The binder covered a mostly helical surface on the small subunit of exodeoxyribonuclease 7 from an unclassified Gemmatimonadota bacterium: two helical stretches, mixing charged and nonpolar side chains, and the acidic loop between them. All structures and effects described here were computed, and none was measured.

Target sequence: MAEFSKQLERLEAIVRTLEAEDLDLDEALKLFEEGVERLRVAREQLAQAELKVKKVLEIETPTSSSPPPPPAPPGDR

Starting nanobody: EVQLVESGGGLVQAGGSLRLSCVASGIIDDSHLIAWYRQPPGNERDWVATILETSTPYADSVKGRFTVSRDNAKNTLYLQMNSLEPEDTATYYCWDLDDSIWGQGTLVTVSS

Co-folded model of the target and the binder:
Amino acid sequence: MAEFSKQLERLEAIVRTLEAEDLDLDEALKLFEEGVERLRVAREQLAQAELKVKKVLEIETPTSSSPPPPPAPPGDR
Amino acid sequence: EVQLVESGGGLVQAGGSLRLSCVASGIIDDSHLIAWYRQPPGNERDWVATILETSTPYADSVKGRFTVSRDNAKNTLYLQMNSLEPEDTATYYCWDLDDSIWGQGTLVTVSS
Repeated sequence: MAEFSKQLERLEAIVRTLEAEDLDLDEALKLFEEGVERLRVAREQLAQAELKVKKVLEIETPTSSSPPPPPAPPGDR
Repeated sequence: EVQLVESGGGLVQAGGSLRLSCVASGIIDDSHLIAWYRQPPGNERDWVATILETSTPYADSVKGRFTVSRDNAKNTLYLQMNSLEPEDTATYYCWDLDDSIWGQGTLVTVSS
């Protein structure tokens, strides 16, 4: 979560810079690409946090159950 | 890891000028994104300018009055502030977007 907050701070600064009128086009494109990559990283970090929460909830939930894993392709669950 | 140290703040009368310095303690790549921010008393930090290789975008509130420059040989960034107003009173920071570490800043007080 601390890493996620750092990405948001960086994204905010990038957005403020991109909103300026006197930004060189080549530099704006480089900065936009960096912003897209940082957004991707932030989304990945959020997904990892969700996975950890699911694992904690699985331990906390009575597990008696989970007998057969699906033989089929994995779902997004 | 690059450490940035702000200096040059002080008390100045409205209409005056002041030049702030931001000295990097390590080697900085030209691709590093460094920005000037300011935090007025009791308020959040607010963006002032971003230093890029060929352009330096400014916030509308300081455009035409503030000028950023960079001396790569000295690892130093400058913020020249002209026509200062009491609303420019704030702690000024230079911040490396890649490192996300805030320094102590340098206080600028503009008296009327």

Residues are numbered sequentially along each chain, not by an antibody scheme. Every swap was made in the nanobody, on the best design so far, called the parent.

## Asp98→Ala

With Asp98→Ala in place, predicted binding stayed level. In CDR3, Asp98 had made a backbone hydrogen bond to the target's Arg10 and a salt bridge with Arg38, while lying near the like-charged Glu34. Alanine removed both attraction and repulsion, which may have cancelled, but its pose was uncertain. The parent stayed.

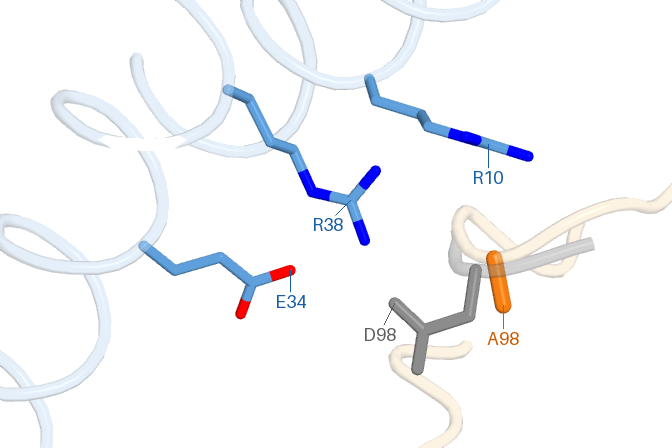
Asp98→Ala beside target Arg10, Glu34 and Arg38, with the old side chain gray, the new one orange and the target's residues blue. Only one of the repeated predictions is pictured each time, with dashes for its possible hydrogen bonds; some don't hold up in repeat predictions, and the text doesn't count them.

## Thr50→Leu, Pro57→Asp, Ser100→Lys

Given Thr50→Leu, Pro57→Asp and Ser100→Lys, modelled binding dropped. In CDR2, Thr50 had hydrogen-bonded to the target's Thr17, and Pro57 had rested on Thr17, Ala20 and Leu23. In CDR3, Ser100 had touched target Lys6 and hydrogen-bonded to Arg10. No reliable pose emerged, and no single swap could be blamed.

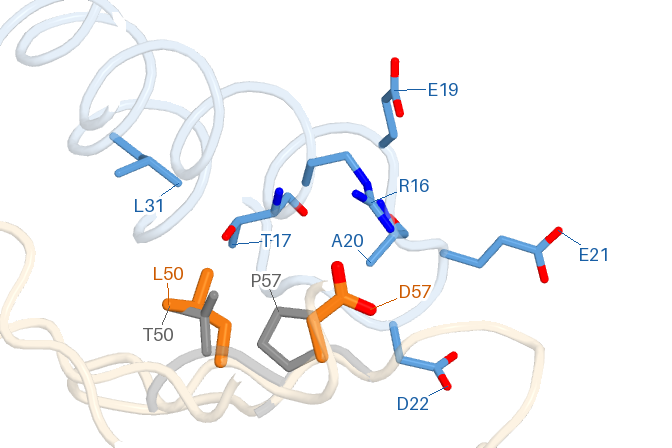
Pro57→Asp and Thr50→Leu, laid onto the parent's pose near target Thr17, Ala20 and Asp22.

## Ser55→Thr, Pro57→Glu, Ser100→Leu

The variant with Ser55→Thr, Pro57→Glu and Ser100→Leu was predicted to perform worse than the parent. Ser55 in CDR2 had hydrogen-bonded to the target's Glu27 and the backbone of Asp24. Threonine might crowd those bonds, and glutamate brought negative charge toward the acidic loop, but without a dependable pose these remained guesses.

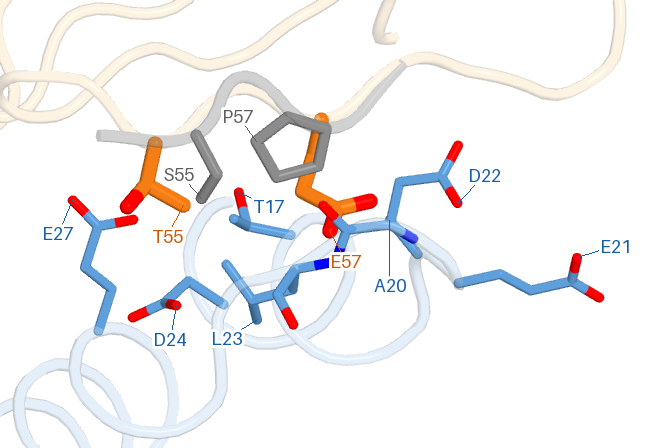
Pro57→Glu and Ser55→Thr, laid onto the parent's pose near target Leu23, Asp24 and Glu27.

## Ser100→Gly

With Ser100→Gly, computed binding held steady, and the parent stayed. Glycine only grazed the target's Lys6, Glu9 and Arg10, which suggested that serine's hydrogen bond to Arg10 was dispensable.

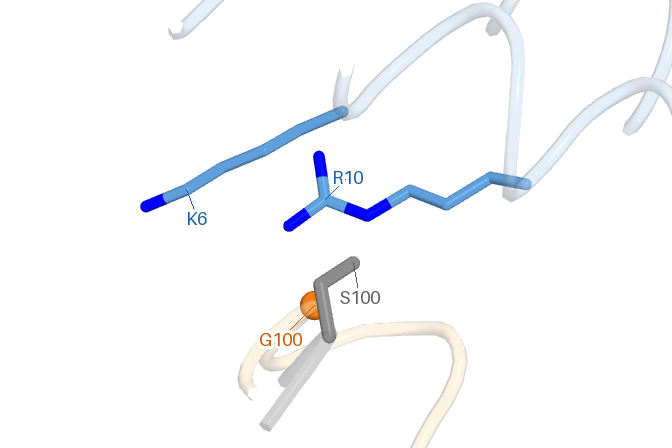
Ser100→Gly beside target Lys6 and Arg10.

## Pro57→Leu

Given Pro57→Leu alone, predicted binding dropped, and the complex could not be placed with confidence. Leucine is nonpolar too, so the fit against the target's Thr17, Ala20 and Leu23 probably depended on proline's compact ring or its restraint of the backbone.

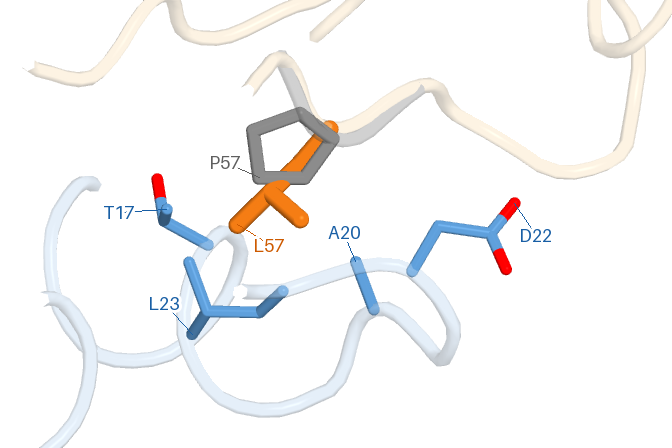
Pro57→Leu, laid onto the parent's pose near target Thr17, Ala20 and Leu23.

## Leu33→Gly, Leu52→Phe, Asp98→Thr

The variant combining Leu33→Gly, Leu52→Phe and Asp98→Thr fared worse than the parent in the prediction. Leu33 in CDR1 had lain against the target's Leu31, and Leu52 in CDR2 against Glu27. The swaps removed one leucine side chain, enlarged the other and neutralized position 98, but the uncertain pose left the cause open.

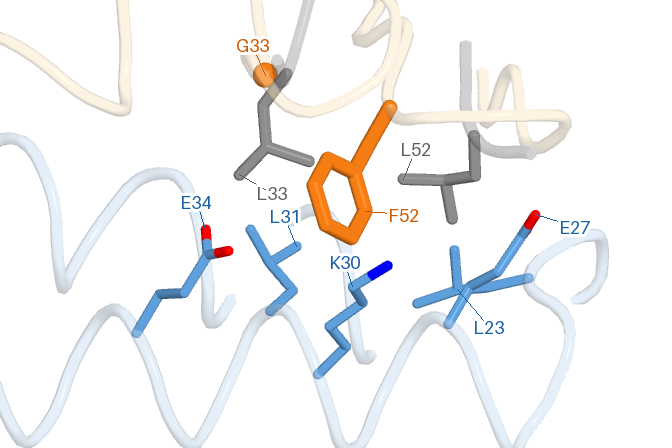
Leu52→Phe and Leu33→Gly near target Glu27 and Leu31.

## Leu52→Arg, Leu97→Val, Ser100→Tyr

With Leu52→Arg, Leu97→Val and Ser100→Tyr in place, modelled binding fell. Leu97 in CDR3 had touched the target's Ala13 and bonded to Arg10 through its backbone. Valine shortened its reach, tyrosine added bulk, and arginine offered target Glu27 an opposite charge. No trustworthy pose showed which mattered.

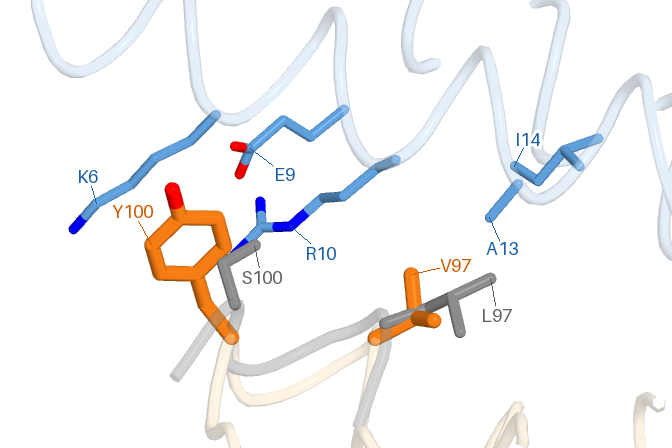
Ser100→Tyr and Leu97→Val, laid onto the parent's pose near target Lys6, Arg10 and Ala13.

## Asp98→Val

Given Asp98→Val, predicted binding stayed level, and the swap was not kept. Valine retained the backbone bond to the target's Arg10 but lost both the Arg38 salt bridge and the repulsion from Glu34. Elsewhere, binder Trp95 gained contact with Ala13 and binder Ser100 lost its bond to Arg10. As with alanine, the charge at 98 seemed to offer little net benefit.

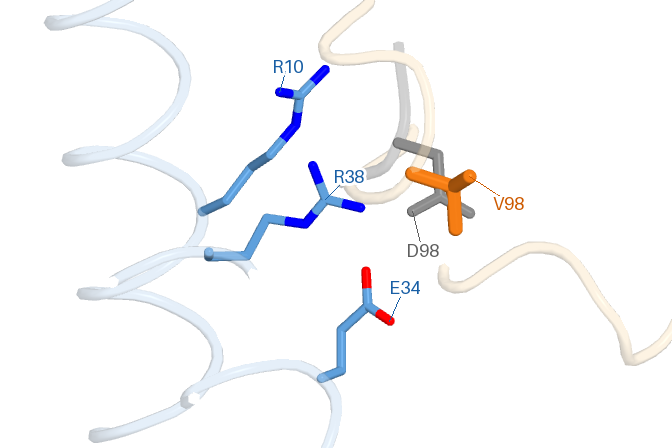
Asp98→Val beside target Arg10, Glu34 and Arg38.

## Thr54→Lys

The Thr54→Lys variant was predicted to outperform the parent, and replaced it. Thr54 in CDR2 had bonded to the target's Glu27 through both backbone and side chain. Lysine kept the backbone bond, lay along Asp24 and Glu27, and formed a salt bridge with Asp26. A long, positive side chain apparently suited this acidic cluster better than a short hydroxyl.

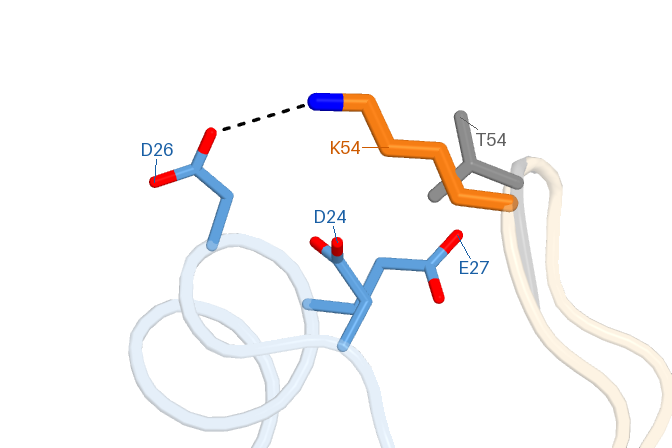
Thr54→Lys beside target Asp24, Asp26 and Glu27.

## Pro57→Tyr

With Pro57→Tyr, computed binding fell sharply, and no convincing pose was found. The large aromatic ring probably could not settle where proline had met the target's Thr17, Ala20 and Leu23.

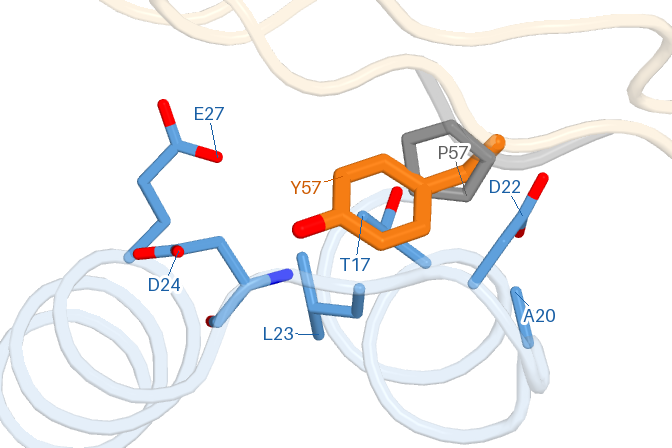
Pro57→Tyr, laid onto the parent's pose near target Thr17, Ala20 and Leu23.

## Tyr58→Phe

Given Tyr58→Phe, modelled binding was about the same, so the parent stayed. Tyr58 in CDR2 had only brushed the target's Ala20 and Asp22, and phenylalanine brushed Ala20 alone. Binder Lys63 also lost its salt bridge with target Glu21. Neither that bridge nor the hydroxyl appeared important.

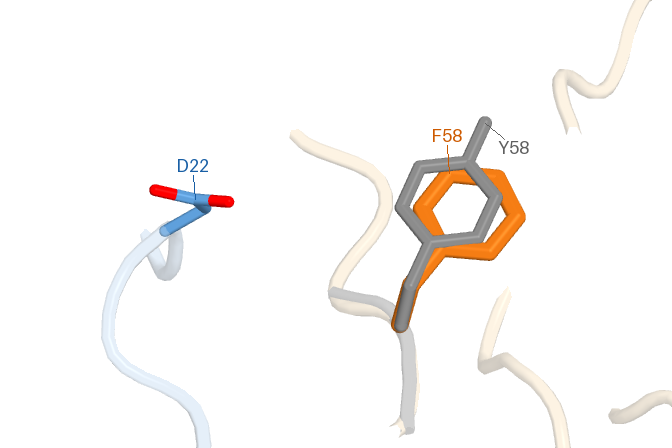
Tyr58→Phe near target Asp22.

## Pro57→Gly

The Pro57→Gly variant performed far worse than the parent in the prediction, and its pose was unresolved. Bulk could not explain this loss. Glycine removed the ring that touched the target and freed the backbone, and either might have mattered.

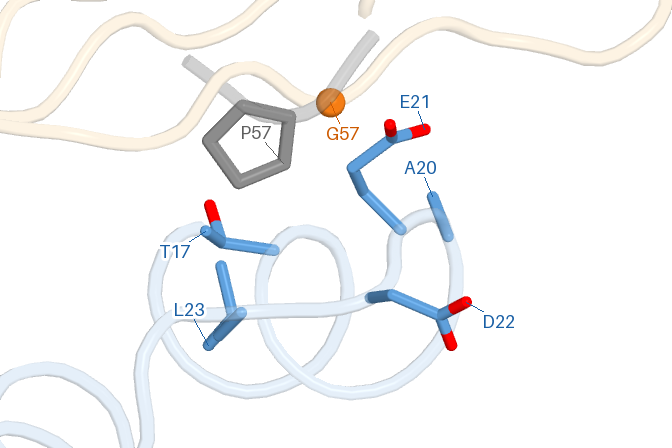
Pro57→Gly near target Thr17, Ala20 and Leu23.

## Pro57→Asn

With Pro57→Asn in place, predicted binding fell steeply, again without a reliable pose. Asparagine brought a polar amide to the largely nonpolar patch around the target's Ala20 and Leu23. Since larger, smaller and polar replacements had all lost ground, proline's particular shape seemed the likeliest requirement.

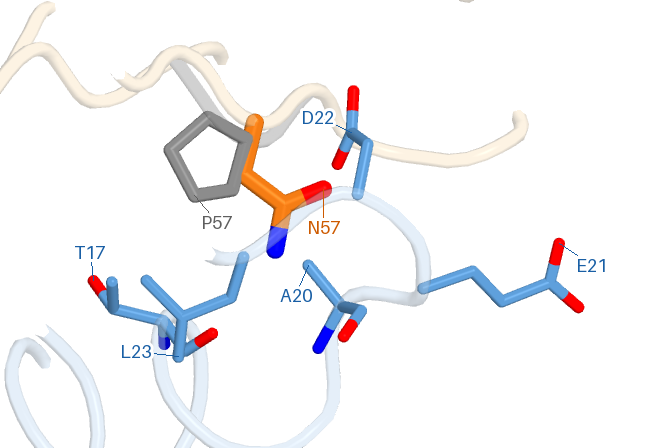
Pro57→Asn, laid onto the parent's pose near target Thr17, Ala20 and Leu23.

## Ser100→Pro

Given Ser100→Pro, computed binding stayed level, and the swap was set aside. Proline traded serine's hydrogen bond for packing against the target's Arg10 and still touched Lys6. Binder Trp95 shifted its contact from Arg10 to Ala13, while binder Leu33 lost target Leu31, so gains and losses may have balanced.

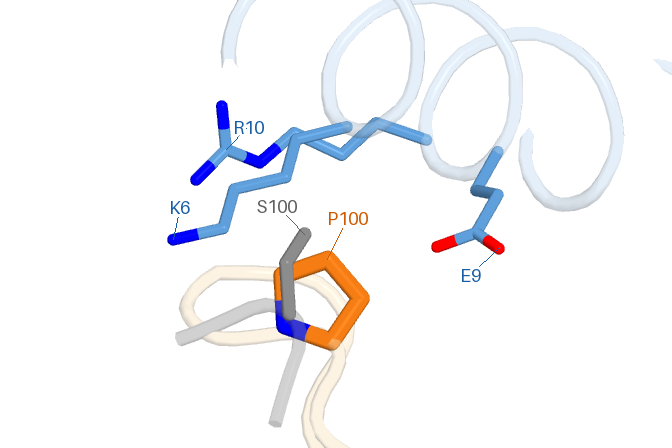
Ser100→Pro beside target Lys6, Glu9 and Arg10.

## Ser100→Ala

The Ser100→Ala variant was predicted to do better than the parent, and was carried forward alongside Lys54. Alanine gave up the hydrogen bond and nestled against the target's Lys6 and Arg10, whose side chains have long nonpolar stems. A methyl group seemed to supply the contact glycine lacked without the losses that accompanied proline.

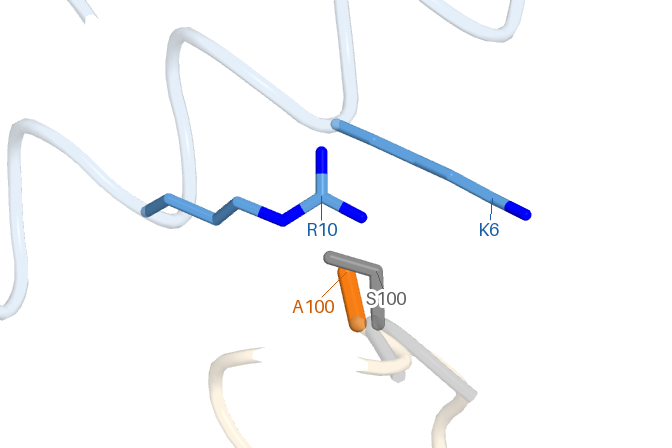
Ser100→Ala beside target Lys6 and Arg10.

## Glu53→Tyr

With Glu53→Tyr, modelled binding fell a long way. Glu53 in CDR2 had bonded to the target's Glu27 only through its backbone, which tyrosine could in principle also do. The variant had no dependable pose, and the contacts did not explain the loss.

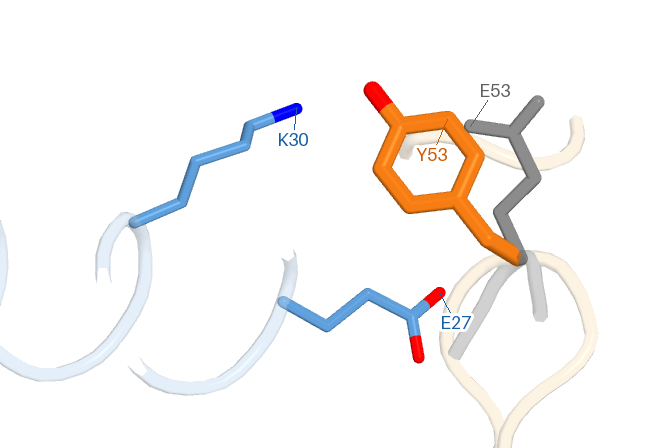
Glu53→Tyr, laid onto the parent's pose near target Glu27 and Lys30.

## Asp98→Glu, Asp99→Glu, Ala100→Ser

Given Asp98→Glu, Asp99→Glu and Ala100→Ser in CDR3, predicted binding dropped sharply. Glu98 kept the backbone bond to the target's Arg10 but reached neither Arg38 nor Glu34, and position 99 remained peripheral. Serine lost alanine's packing on Arg10 and bonded to target Glu9. Binder Leu52 and Trp95 gained contacts, while Tyr37 lost target Ala13. Undoing the helpful alanine plausibly contributed, though the three effects could not be separated.

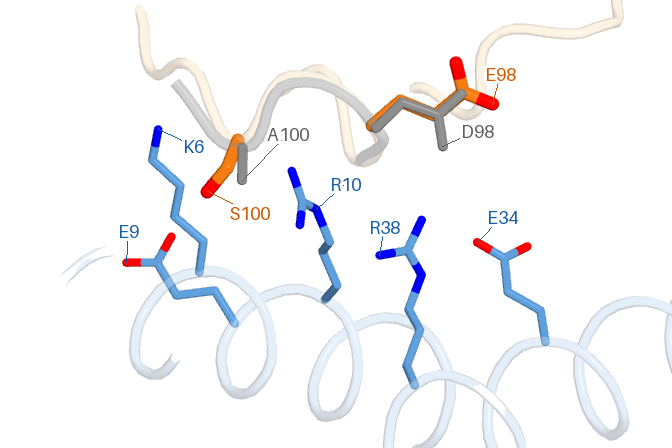
Asp98→Glu and Ala100→Ser near target Lys6, Glu9, Arg10, Glu34 and Arg38.

## His32→Arg, Asp98→Glu, Ile101→Val

The variant with His32→Arg, Asp98→Glu and Ile101→Val beat the parent in the prediction, and all three swaps were kept. This time Glu98 preserved aspartate's contacts, including the salt bridge with the target's Arg38. Position 32 in CDR1 had no steady contact before or after, and position 101 in CDR3 only skimmed target Lys6. Binder Trp95 gained packing on Ala13 and Trp102 on Glu9, while Tyr37 lost Ala13 and Pro57 lost Thr17. A subtle resettling may have helped, but no one swap could be credited.

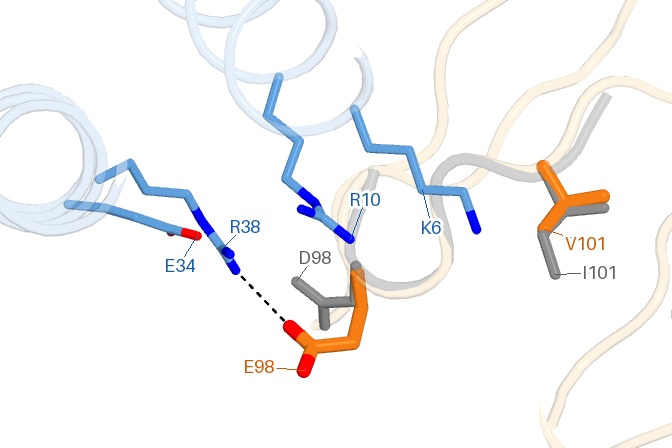
Asp98→Glu and Ile101→Val near target Lys6, Arg10, Glu34 and Arg38.

## What the predictions favor

The best design carried His32→Arg, Thr54→Lys, Asp98→Glu, Ser100→Ala and Ile101→Val. It was predicted to bind far better than the start, with moderate confidence in its interface.

Final nanobody: EVQLVESGGGLVQAGGSLRLSCVASGIIDDSRLIAWYRQPPGNERDWVATILEKSTPYADSVKGRFTVSRDNAKNTLYLQMNSLEPEDTATYYCWDLEDAVWGQGTLVTVSS

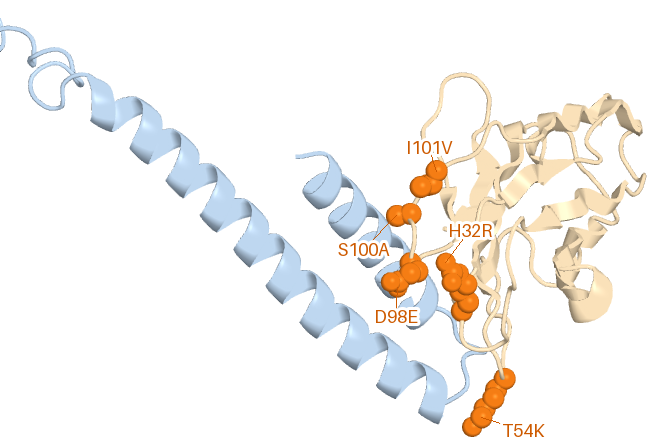
The whole final complex, with the target pale blue, the binder pale orange and side chains that differ from the start as orange spheres.

Around the target's acidic loop, the predictions favored CDR2 with proline at 57 against Ala20 and Leu23, lysine at 54 reaching Asp26, and backbone bonds from positions 53 to 55 to Glu27. On the first helix, they favored a small nonpolar side chain at binder position 100 against Lys6 and Arg10. Position 98 tolerated neutral side chains, and its backbone bond to Arg10 persisted in every resolved pose.

Other contacts were never tested singly: binder Trp47 and Thr50 on target Thr17, Trp95 and Leu97 around Arg10, Trp102 on Glu9, Leu33 on Leu31, and salt bridges from framework Arg45 and Asp46 to Glu9 and Arg16. The swaps the predictions most clearly discouraged were replacing Pro57 and putting tyrosine at 53.